# Antibody swaps against a VOC domain-containing protein

Target, a VOC domain-containing protein: MARALKINHVTLIVDNLEKAGEFYQNELGLEPLAAFRFDYPVMFFKFNDEQQLHLSEWEDTTSFRGHICVQVDDFNSIFFRMKELNVIDVKPWGKVRQLPDGAMQMFVRDPAGNLVEISSTPGGEVDPLIFKDEFYEEGLYVSNRNDFRGFRSDDATLYHK

Starting antibody Fv, with VH and VL each numbered sequentially: VH: EVQLVESGGGLVQPGGSLRLSCAASGFNLSYHETHWVRQAPGQGLEWVAYIKPINRQTSYADSVKGRFTISADTSKNTAYLQMNSLRAEDTAVYYCARFDIKMSSRSPINRFAYWGQGTLVTVSS VL: DIQMTQSPSSLSASVGDRVTITCRASQSIRNRLAWYQQKPGKAPKLLIYSATNLQSGVPSRFSGSRSGTDFTLTISSLQPEDFATYYCQQVHSGWVPDTFGQGTKVEIK

A model of the two together, with the target as the first chain:
């Protein structure tokens, strides 16, 4: 029968499109896309050929309590920049961490307060200074070597490869 | 603190060309709709064109399509109106204005709150 | 295109008078209408947005209303600084061009 195929896009509600647009375009490097002029304000950004971020400006920002996750090509640079901007949020999900497959994880707040998870690719080079940073903590993960459930790492992962 | 300053107006002969500038300050023009609105002597307001650089959007009034081109140089925070094949009826004060739009659970906020002081274009033999 | 028919084209009034200006859209524009005041040699000044909302810094004697495609600007008690030309504007989606009414000149009687 019919089924959902993929996430086409994610829409975030922001209170100021200029500030949010500057964050996603300049700090996260997203490519802006052409958009129709709707009777509501939008900006569209491209992650890749199949996935987009949409922003819409509202006076009363969303109460969305979830988050999105974006994968970045240079986690090291993004980490130090997000720290400089003082937007790293360690409260909901903890500090910056390295996962067992080597992928890095952090959570930041955009200018409207939306929670954005930022991930690296697995096995990417990590700046050793991150592991010494006050925002870093070791994750509590069960080793594959003695996994009581016998679970293999290639059956599941936190981030799509 | 938001300001728009038009320049480039002057006297030009029919068939000639002129380029107007709208220098923005206090905001990043890339993320906003910048519009041109003109007013012929003793007449009302006529919308001319707009650009929203981030969305790669432009649109023109029928009276100027094919003759006028709106553009922006985001590094200079400036919008431009290139006017070609000018006619006597293009004589007007040209204003640039920023359109603001924001959604609300009560009512949408749609307005031209910021205007420049205008630049005069006279098309005369 | 959406046409905005504004009336009257001019009117004469005295200080203290109640002044009403009407704007009719050729089709539904919901509440996507603004009112502007313009004095000679000056840029337009926004008075009302979204048909009924008073712009910050505009005196409360100005009000806007809507009934279907008919929109009204009211000045409850005309003041000396209110002698000007008033414009309505539909502010709709980008595939429908924004358009102005032809204006209403309010003159001293």
């Amino acid at each position: 029968m019919a089924r959902a195929l993929k996430i086409n896009h994610v829409t975030l509600i922001v209170d100021n499109l200029e500030k949010a647009g500057e964050f996603y375009q300049n700090e996260l490097g997203l490519e802006p896309l052409a958009a129709f002029r709707f009777d509501y304000p939008v900006m569209f950004f491209k992650f890749n050929d199949e996935q987009q971020l949409h922003l819409s400006e509202w006076e009363d920002t969303t109460s969305f309590r979830g988050h999105i996750c974006v994968q970045v090509d240079d986690f090291n640079s993004i980490f130090f920049r997000m720290k400089e901007l003082n937007v790293i949020d360690v409260k909901p999900w903890g500090k910056v961490r390295q996962l067992p497959d080597g992928a890095m994880q952090m959570f930041v707040r955009d200018p409207a307060g939306n929670l954005v998870e930022i991930s690296s690719t697995p096995g990417g080079e990590v700046d050793p200074l991150i592991f010494k940073d006050e925002f870093y903590e070791e994750g509590l993960y069960v080793s594959n070597r003695n996994d009581f459930r016998g679970f293999r790492s290639d059956d599941a992962t936190l981030y799509h490869k | 603190e938001v300001q728009l300053v038009e320049s480039g107006g002057g006297l030009v002969q029919p068939g000639g060309s002129l380029r107007l500038s709208c220098a923005a300050s206090g905001f990043n023009l890339s993320y906003h709709e910048t519009h041109w609105v003109r007013q012929a002597p003793g007449q009302g307001l006529e919308w001319v064109a707009y650009i929203k650089p981030i969305n790669r959007q432009t649109s023109y009034a029928d009276s100027v399509k094919g003759r006028f081109t709106i553009s922006a140089d985001t590094s200079k925070n400036t919008a431009y109106l290139q006017m070609n094949s000018l006619r006597a009826e293009d004589t007007a004060v040209y204003y640039c204005a920023r359109f603001d739009i924001k959604m609300s659970s009560r009512s949408p906020i749609n307005r031209f709150a910021y205007w420049g002081q205008g630049t005069l274009v006279t098309v005369s033999s | 295109d959406i046409q905005m028919t504004q009336s009257p084209s001019s009117l004469s009034a005295s200080v203290g008078d109640r002044v009403t200006i009407t704007c009719r859209a050729s089709q539904s524009i919901r509440n996507r209408l603004a009112w502007y005041q313009q004095k000679p040699g000056k840029a337009p000044k926004l008075l009302i947005y979204s048909a009924t909302n008073l712009q910050s810094g505009v005196p409360s004697r100005f009000s806007g209303s809507r009934s279907g495609t008919d929109f009204t600007l009211t000045i409850s008690s005309l003041q000396p600084e209110d002698f000007a030309t008033y414009y309505c504007q539909q502010v709709h989606s980008g595939w429908v061009p924004d358009t102005f009414g032809q204006g209403t000149k309010v003159e001293i009687k």

All structures and outcomes here come from computation, not from experiment.

## 1. VH position 55

The starting design is the first reference. Its VH N55 rests on target A35 and hydrogen-bonds to the backbone of A35 and V42. Should N to Q at position 55 be a priority?

Result: No; predicted binding falls sharply. The variant cannot be placed reliably on the target, so no contacts explain why one extra methylene costs so much.

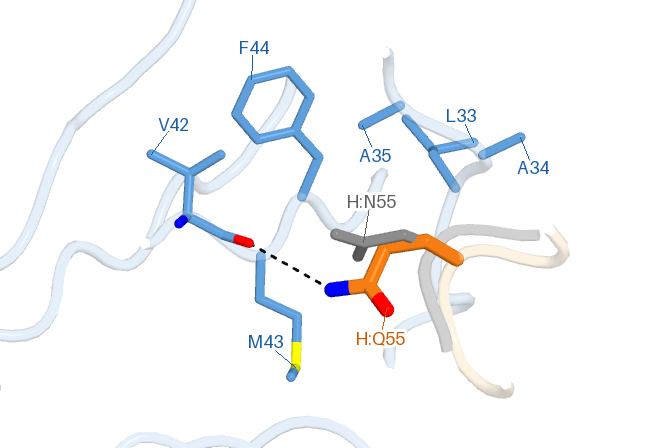
N to Q at VH position 55, with the old side chain gray, the new one orange, and target residues including A35, V42 and F44 blue. Each close-up shows one of several predicted models, with close polar atoms joined by dashes; the description keeps to bonds found in a majority of the models.

## 2. VH positions 31, 56 and 104, VL position 94

The VH swaps are Y to F at position 31, R to K at 56 and S to D at 104, alongside G to A at VL position 94. VH Y31, R56 and S104 hydrogen-bond to target Q25, the P32 backbone and E59, respectively, while VL G94 grazes target R37. Does this set raise binding?

Result: It doesn't; modelled binding is far weaker. No dependable complex emerges. VH D104 might repel target E59, but no single swap can be blamed.

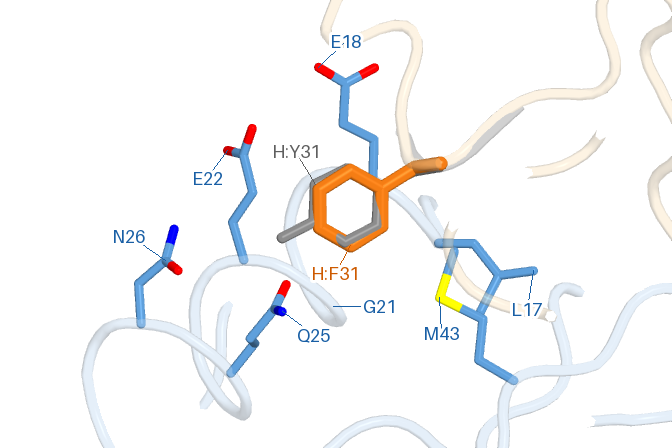
Y to F at VH position 31, with target E18, G21, E22, Q25 and M43.

## 3. VH positions 31 and 32, VL positions 30 and 94

VH Y31 lies against target E18, G21, E22 and M43, and VH H32 hydrogen-bonds to E18. VL R30 forms a salt bridge with target D39, and VL G94 skims R37. Is a variant worth pursuing with Y to L at position 31, H to Y at 32, R to I at 30 and G to N at 94?

Result: No, it is predicted to bind much worse. VH L31 reaches only target E18, VH Y32 and VL I30 find no lasting partner, and VL N94 stays marginal. The lost packing and polar bonds probably add up.

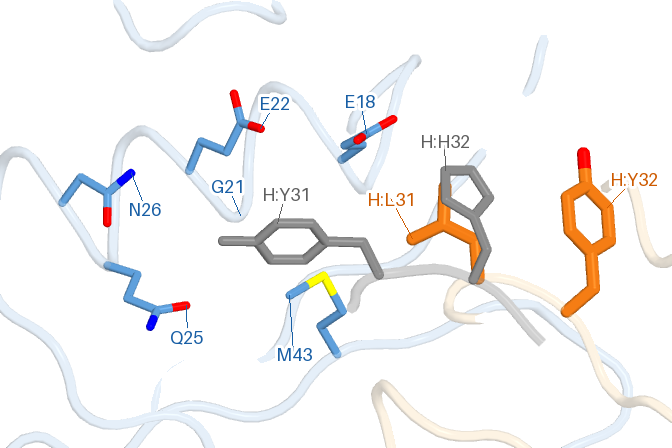
Y to L at VH position 31 and H to Y at 32, with target E18, E22, Q25 and M43.

## 4. VH positions 55, 101 and 103, VL position 32

This variant has N to F at VH position 55, I to L at 101 and M to P at 103, plus R to Y at VL position 32. VH N55 bonds to target A35 and V42, VH I101 covers target Y40 and P41, and VH M103 pairs backbones with target E57 and E59. VL R32 salt-bridges target D39. Should it be prioritized?

Result: No; computed binding drops steeply, and the bound arrangement is uncertain. Proline lacks an amide hydrogen and could disrupt the backbone pairing, though the other swaps may contribute.

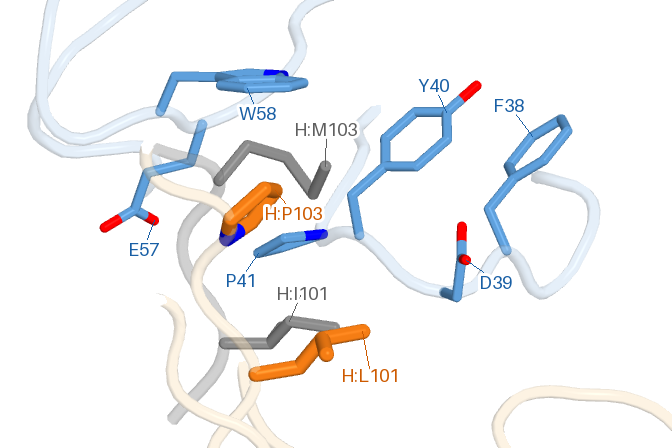
M to P at VH position 103 and I to L at 101, with target Y40, P41, E57 and W58.

## 5. VH positions 31 and 55

VH Y31 sits on a target helix and hydrogen-bonds to Q25, while VH N55 holds the target backbone at A35 and V42. Does Y to F at position 31 with N to Q at 55 raise binding?

Result: It does in the prediction, and this variant becomes the reference. VH F31 keeps the ring's packing without the Q25 bond. VH Q55 retains target A35, trades V42 for bonds to the L33 and F44 backbone, and leans on M43 and F44. Its longer reach plausibly helps, but Q55 alone fares badly, and the contacts do not explain its dependence on F31.

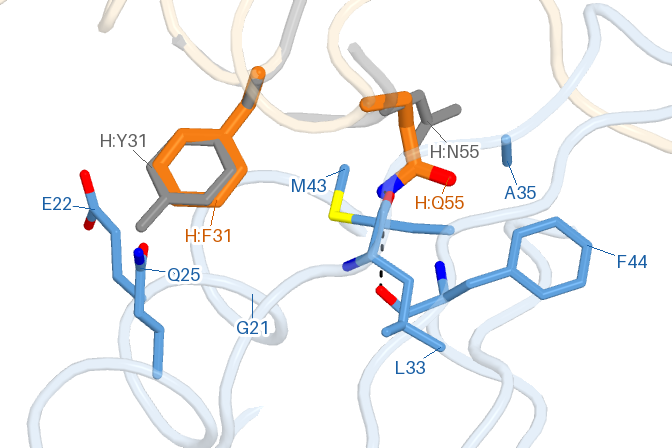
Y to F at VH position 31 and N to Q at 55, with target E22, Q25, L33, A35, M43 and F44.

## 6. VH position 55

The amide of VH Q55 bonds to the backbone of target L33 and F44. Is Q to L at position 55 worth pursuing?

Result: No, it is expected to bind worse. Leucine still contacts target A35 and M43 but cannot make the amide's bonds, suggesting that packing alone is insufficient here.

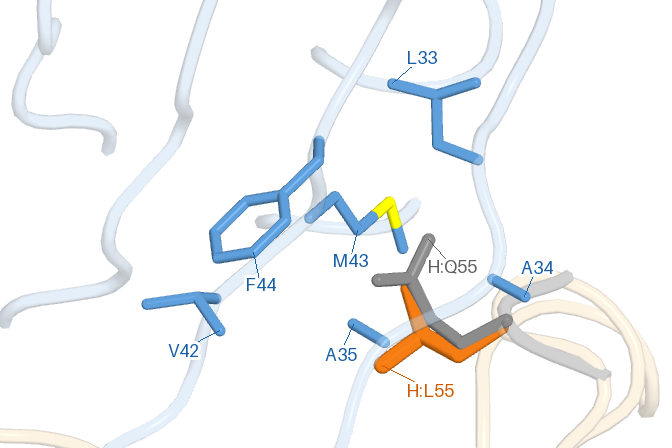
Q to L at VH position 55, with target L33, A35, M43 and F44.

## 7. VH position 30

VH S30 has no consistent contact with the target. Should S to Y at position 30 be a priority?

Result: Yes; predicted binding rises, and the swap joins the reference. VH Y30 lies against target Q25 and hydrogen-bonds to it, while VH I54 gains contact with target F45. Tyrosine probably spans a gap that serine cannot.

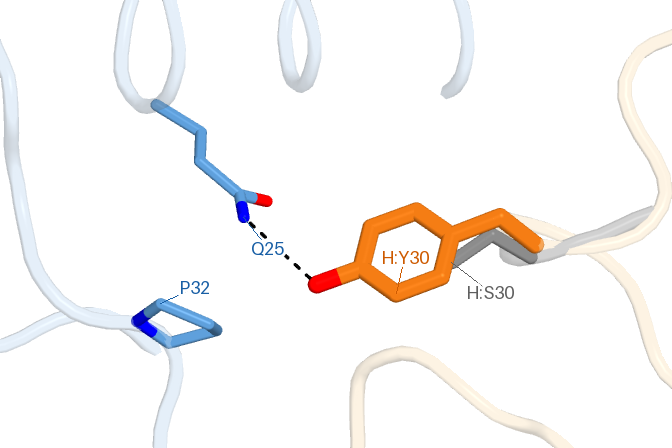
S to Y at VH position 30, with target Q25 and P32.

## 8. VH position 55

VH Q55 hydrogen-bonds to target L33, A35 and F44 and nestles against M43. Does Q to F at position 55 raise binding?

Result: It doesn't; it greatly lowers modelled binding. The ring touches target A35 and M43, but those hydrogen bonds vanish, and neighbouring VH R56 and Q57 also lose contacts. Phenylalanine seems too bulky as well as nonpolar, which would explain why it costs more than leucine.

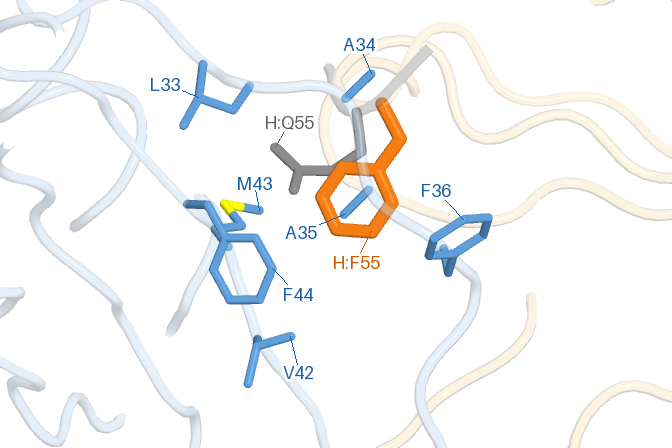
Q to F at VH position 55, with target L33, A35, M43 and F44.

## 9. VH position 54

VH I54 meets a hydrophobic patch formed by target P32, M43 and F45. Is I to V at position 54 worth pursuing?

Result: Not for binding, which is predicted to stay about the same, so the reference stands. Valine touches only target M43, suggesting that isoleucine's extra reach adds little.

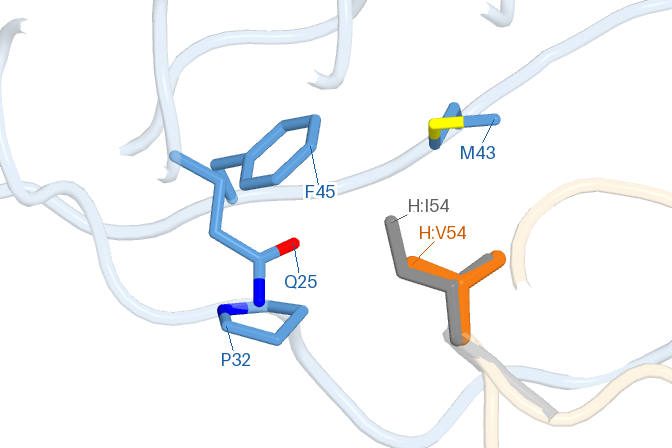
I to V at VH position 54, with target P32, M43 and F45.

## 10. VH positions 54 and 101

VH I54 touches target P32, M43 and F45, and VH I101 rests on target Y40 and P41. Should I to V at position 54 with I to M at 101 be prioritized?

Result: There is no particular reason to; computed binding is essentially unchanged, and the reference stays. VH V54 contacts target P32 and M43, and VH M101 extends to target D39. Both sites appear to tolerate a similar hydrophobic residue.

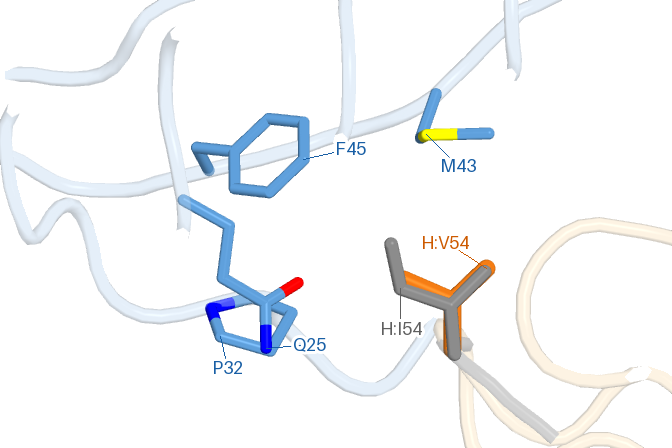
I to V at VH position 54, with target Q25, P32, M43 and F45.

## 11. VH position 32

VH H32 hydrogen-bonds to E18 on the target helix. Does H to D at position 32 raise binding?

Result: It doesn't; predicted binding is much lower. VH D32 puts a negative charge beside target E18, probably replacing a favorable bond with repulsion.

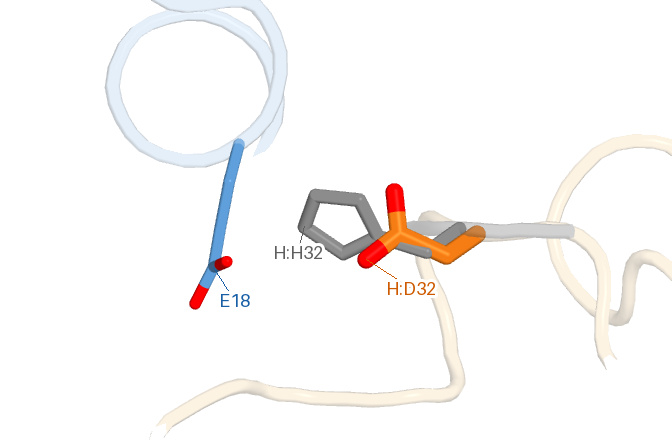
H to D at VH position 32, with target E18.

## 12. VH positions 54, 101, 104 and 108

The VH swaps are I to V at position 54, I to M at 101, S to R at 104 and P to V at 108. The isoleucines occupy the patches around target M43 and Y40, S104 hydrogen-bonds to target E59, and P108 has no stable partner. Is this variant worth pursuing?

Result: Yes, it is predicted to bind better, and all four swaps enter the reference. VH R104 salt-bridges target E59, VH V108 meets target Y40, and VH V54 and M101 sit as in variant 10. Since that variant is neutral, the gain likely comes from R104, V108 or both.

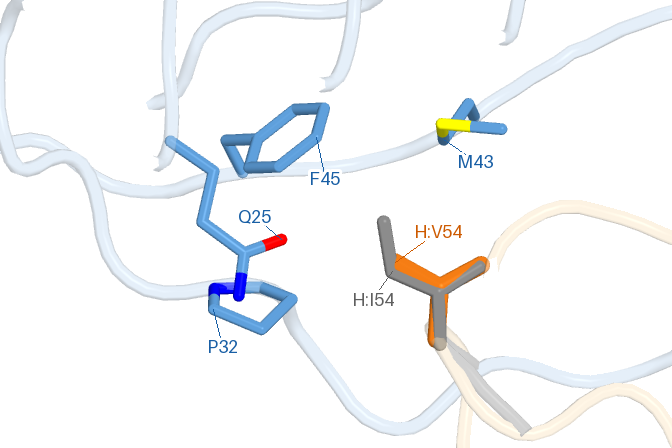
I to V at VH position 54, shown with target P32, M43 and F45.

## 13. VH positions 27 and 104

VH F27 only brushes target E18, while VH R104 pairs its charge with target E59. Should F to L at position 27 with R to Y at 104 be a priority?

Result: No; expected binding falls a long way. VH Y104 still lies against target E59 but forms no salt bridge, and VH L27 remains peripheral. The lost charge pair is a plausible cause, though L27 could also unsettle its own loop.

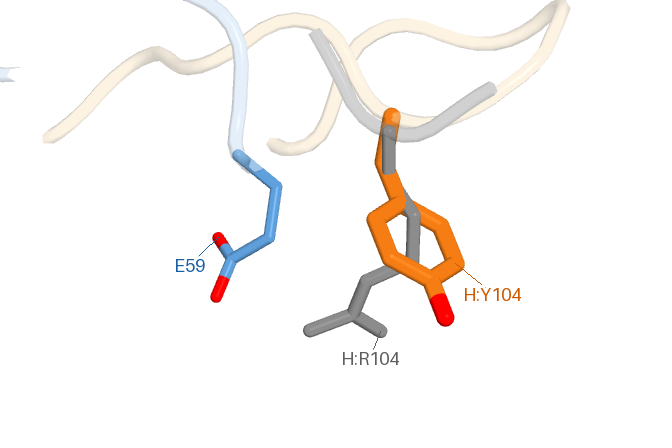
R to Y at VH position 104, with target E59.

## 14. VH position 109

VH I109 makes only glancing contact with target E59. Does I to V at position 109 raise binding?

Result: It doesn't; modelled binding is roughly flat, and the reference is kept. Valine has no persistent target contact, so this position probably contributes little directly.

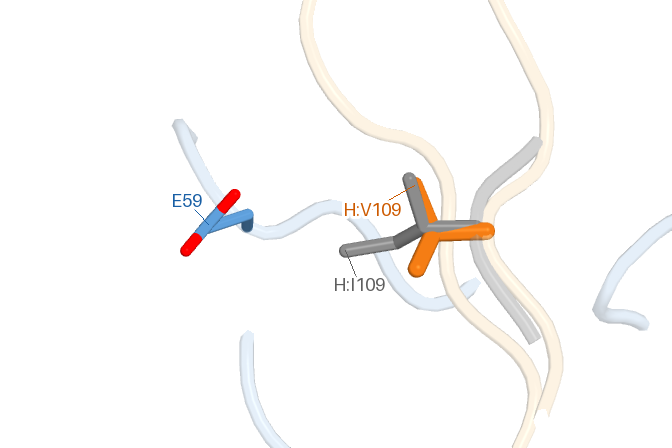
I to V at VH position 109, with target E59.

## The best design

Variant 12 is the best overall, with far better predicted binding than the start. It carries Y30, F31, V54, Q55, M101, R104 and V108 in VH, with VL unchanged.

Its sequence: VH: EVQLVESGGGLVQPGGSLRLSCAASGFNLYFHETHWVRQAPGQGLEWVAYIKPVQRQTSYADSVKGRFTISADTSKNTAYLQMNSLRAEDTAVYYCARFDMKMRSRSVINRFAYWGQGTLVTVSS VL: DIQMTQSPSSLSASVGDRVTITCRASQSIRNRLAWYQQKPGKAPKLLIYSATNLQSGVPSRFSGSRSGTDFTLTISSLQPEDFATYYCQQVHSGWVPDTFGQGTKVEIK

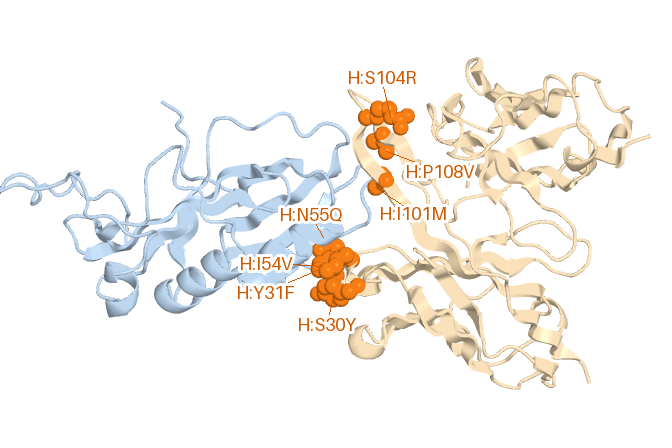
The whole final complex, with the target pale blue, the binder pale orange, and side chains that differ from the start as orange spheres.

## What this target wants from a binder

At the target helix, the predictions favor aromatic rings at VH 30 and 31 and a hydrogen-bond partner for target E18 at VH 32. Along the target backbone at L33, A35 and F44, they favor glutamine at VH 55, provided VH F31 accompanies it.

Hydrophobic side chains suit VH 54 against target M43, and VH 101 and possibly 108 against target Y40. VH M103 supplies backbone pairing with target E57 and E59. The favored design also complements the target's charges: VH R104 faces E59, VL R30 and R32 face D39, and VH E33 and VL D98 face R37.

The predictions argue against aspartate at VH 32 and against leucine or phenylalanine at VH 55. Less certainly, because these swaps come only in combinations, they disfavor losing the ring at VH 31, placing proline at VH 103, putting aspartate or tyrosine at VH 104, and removing the VL arginines beside target D39.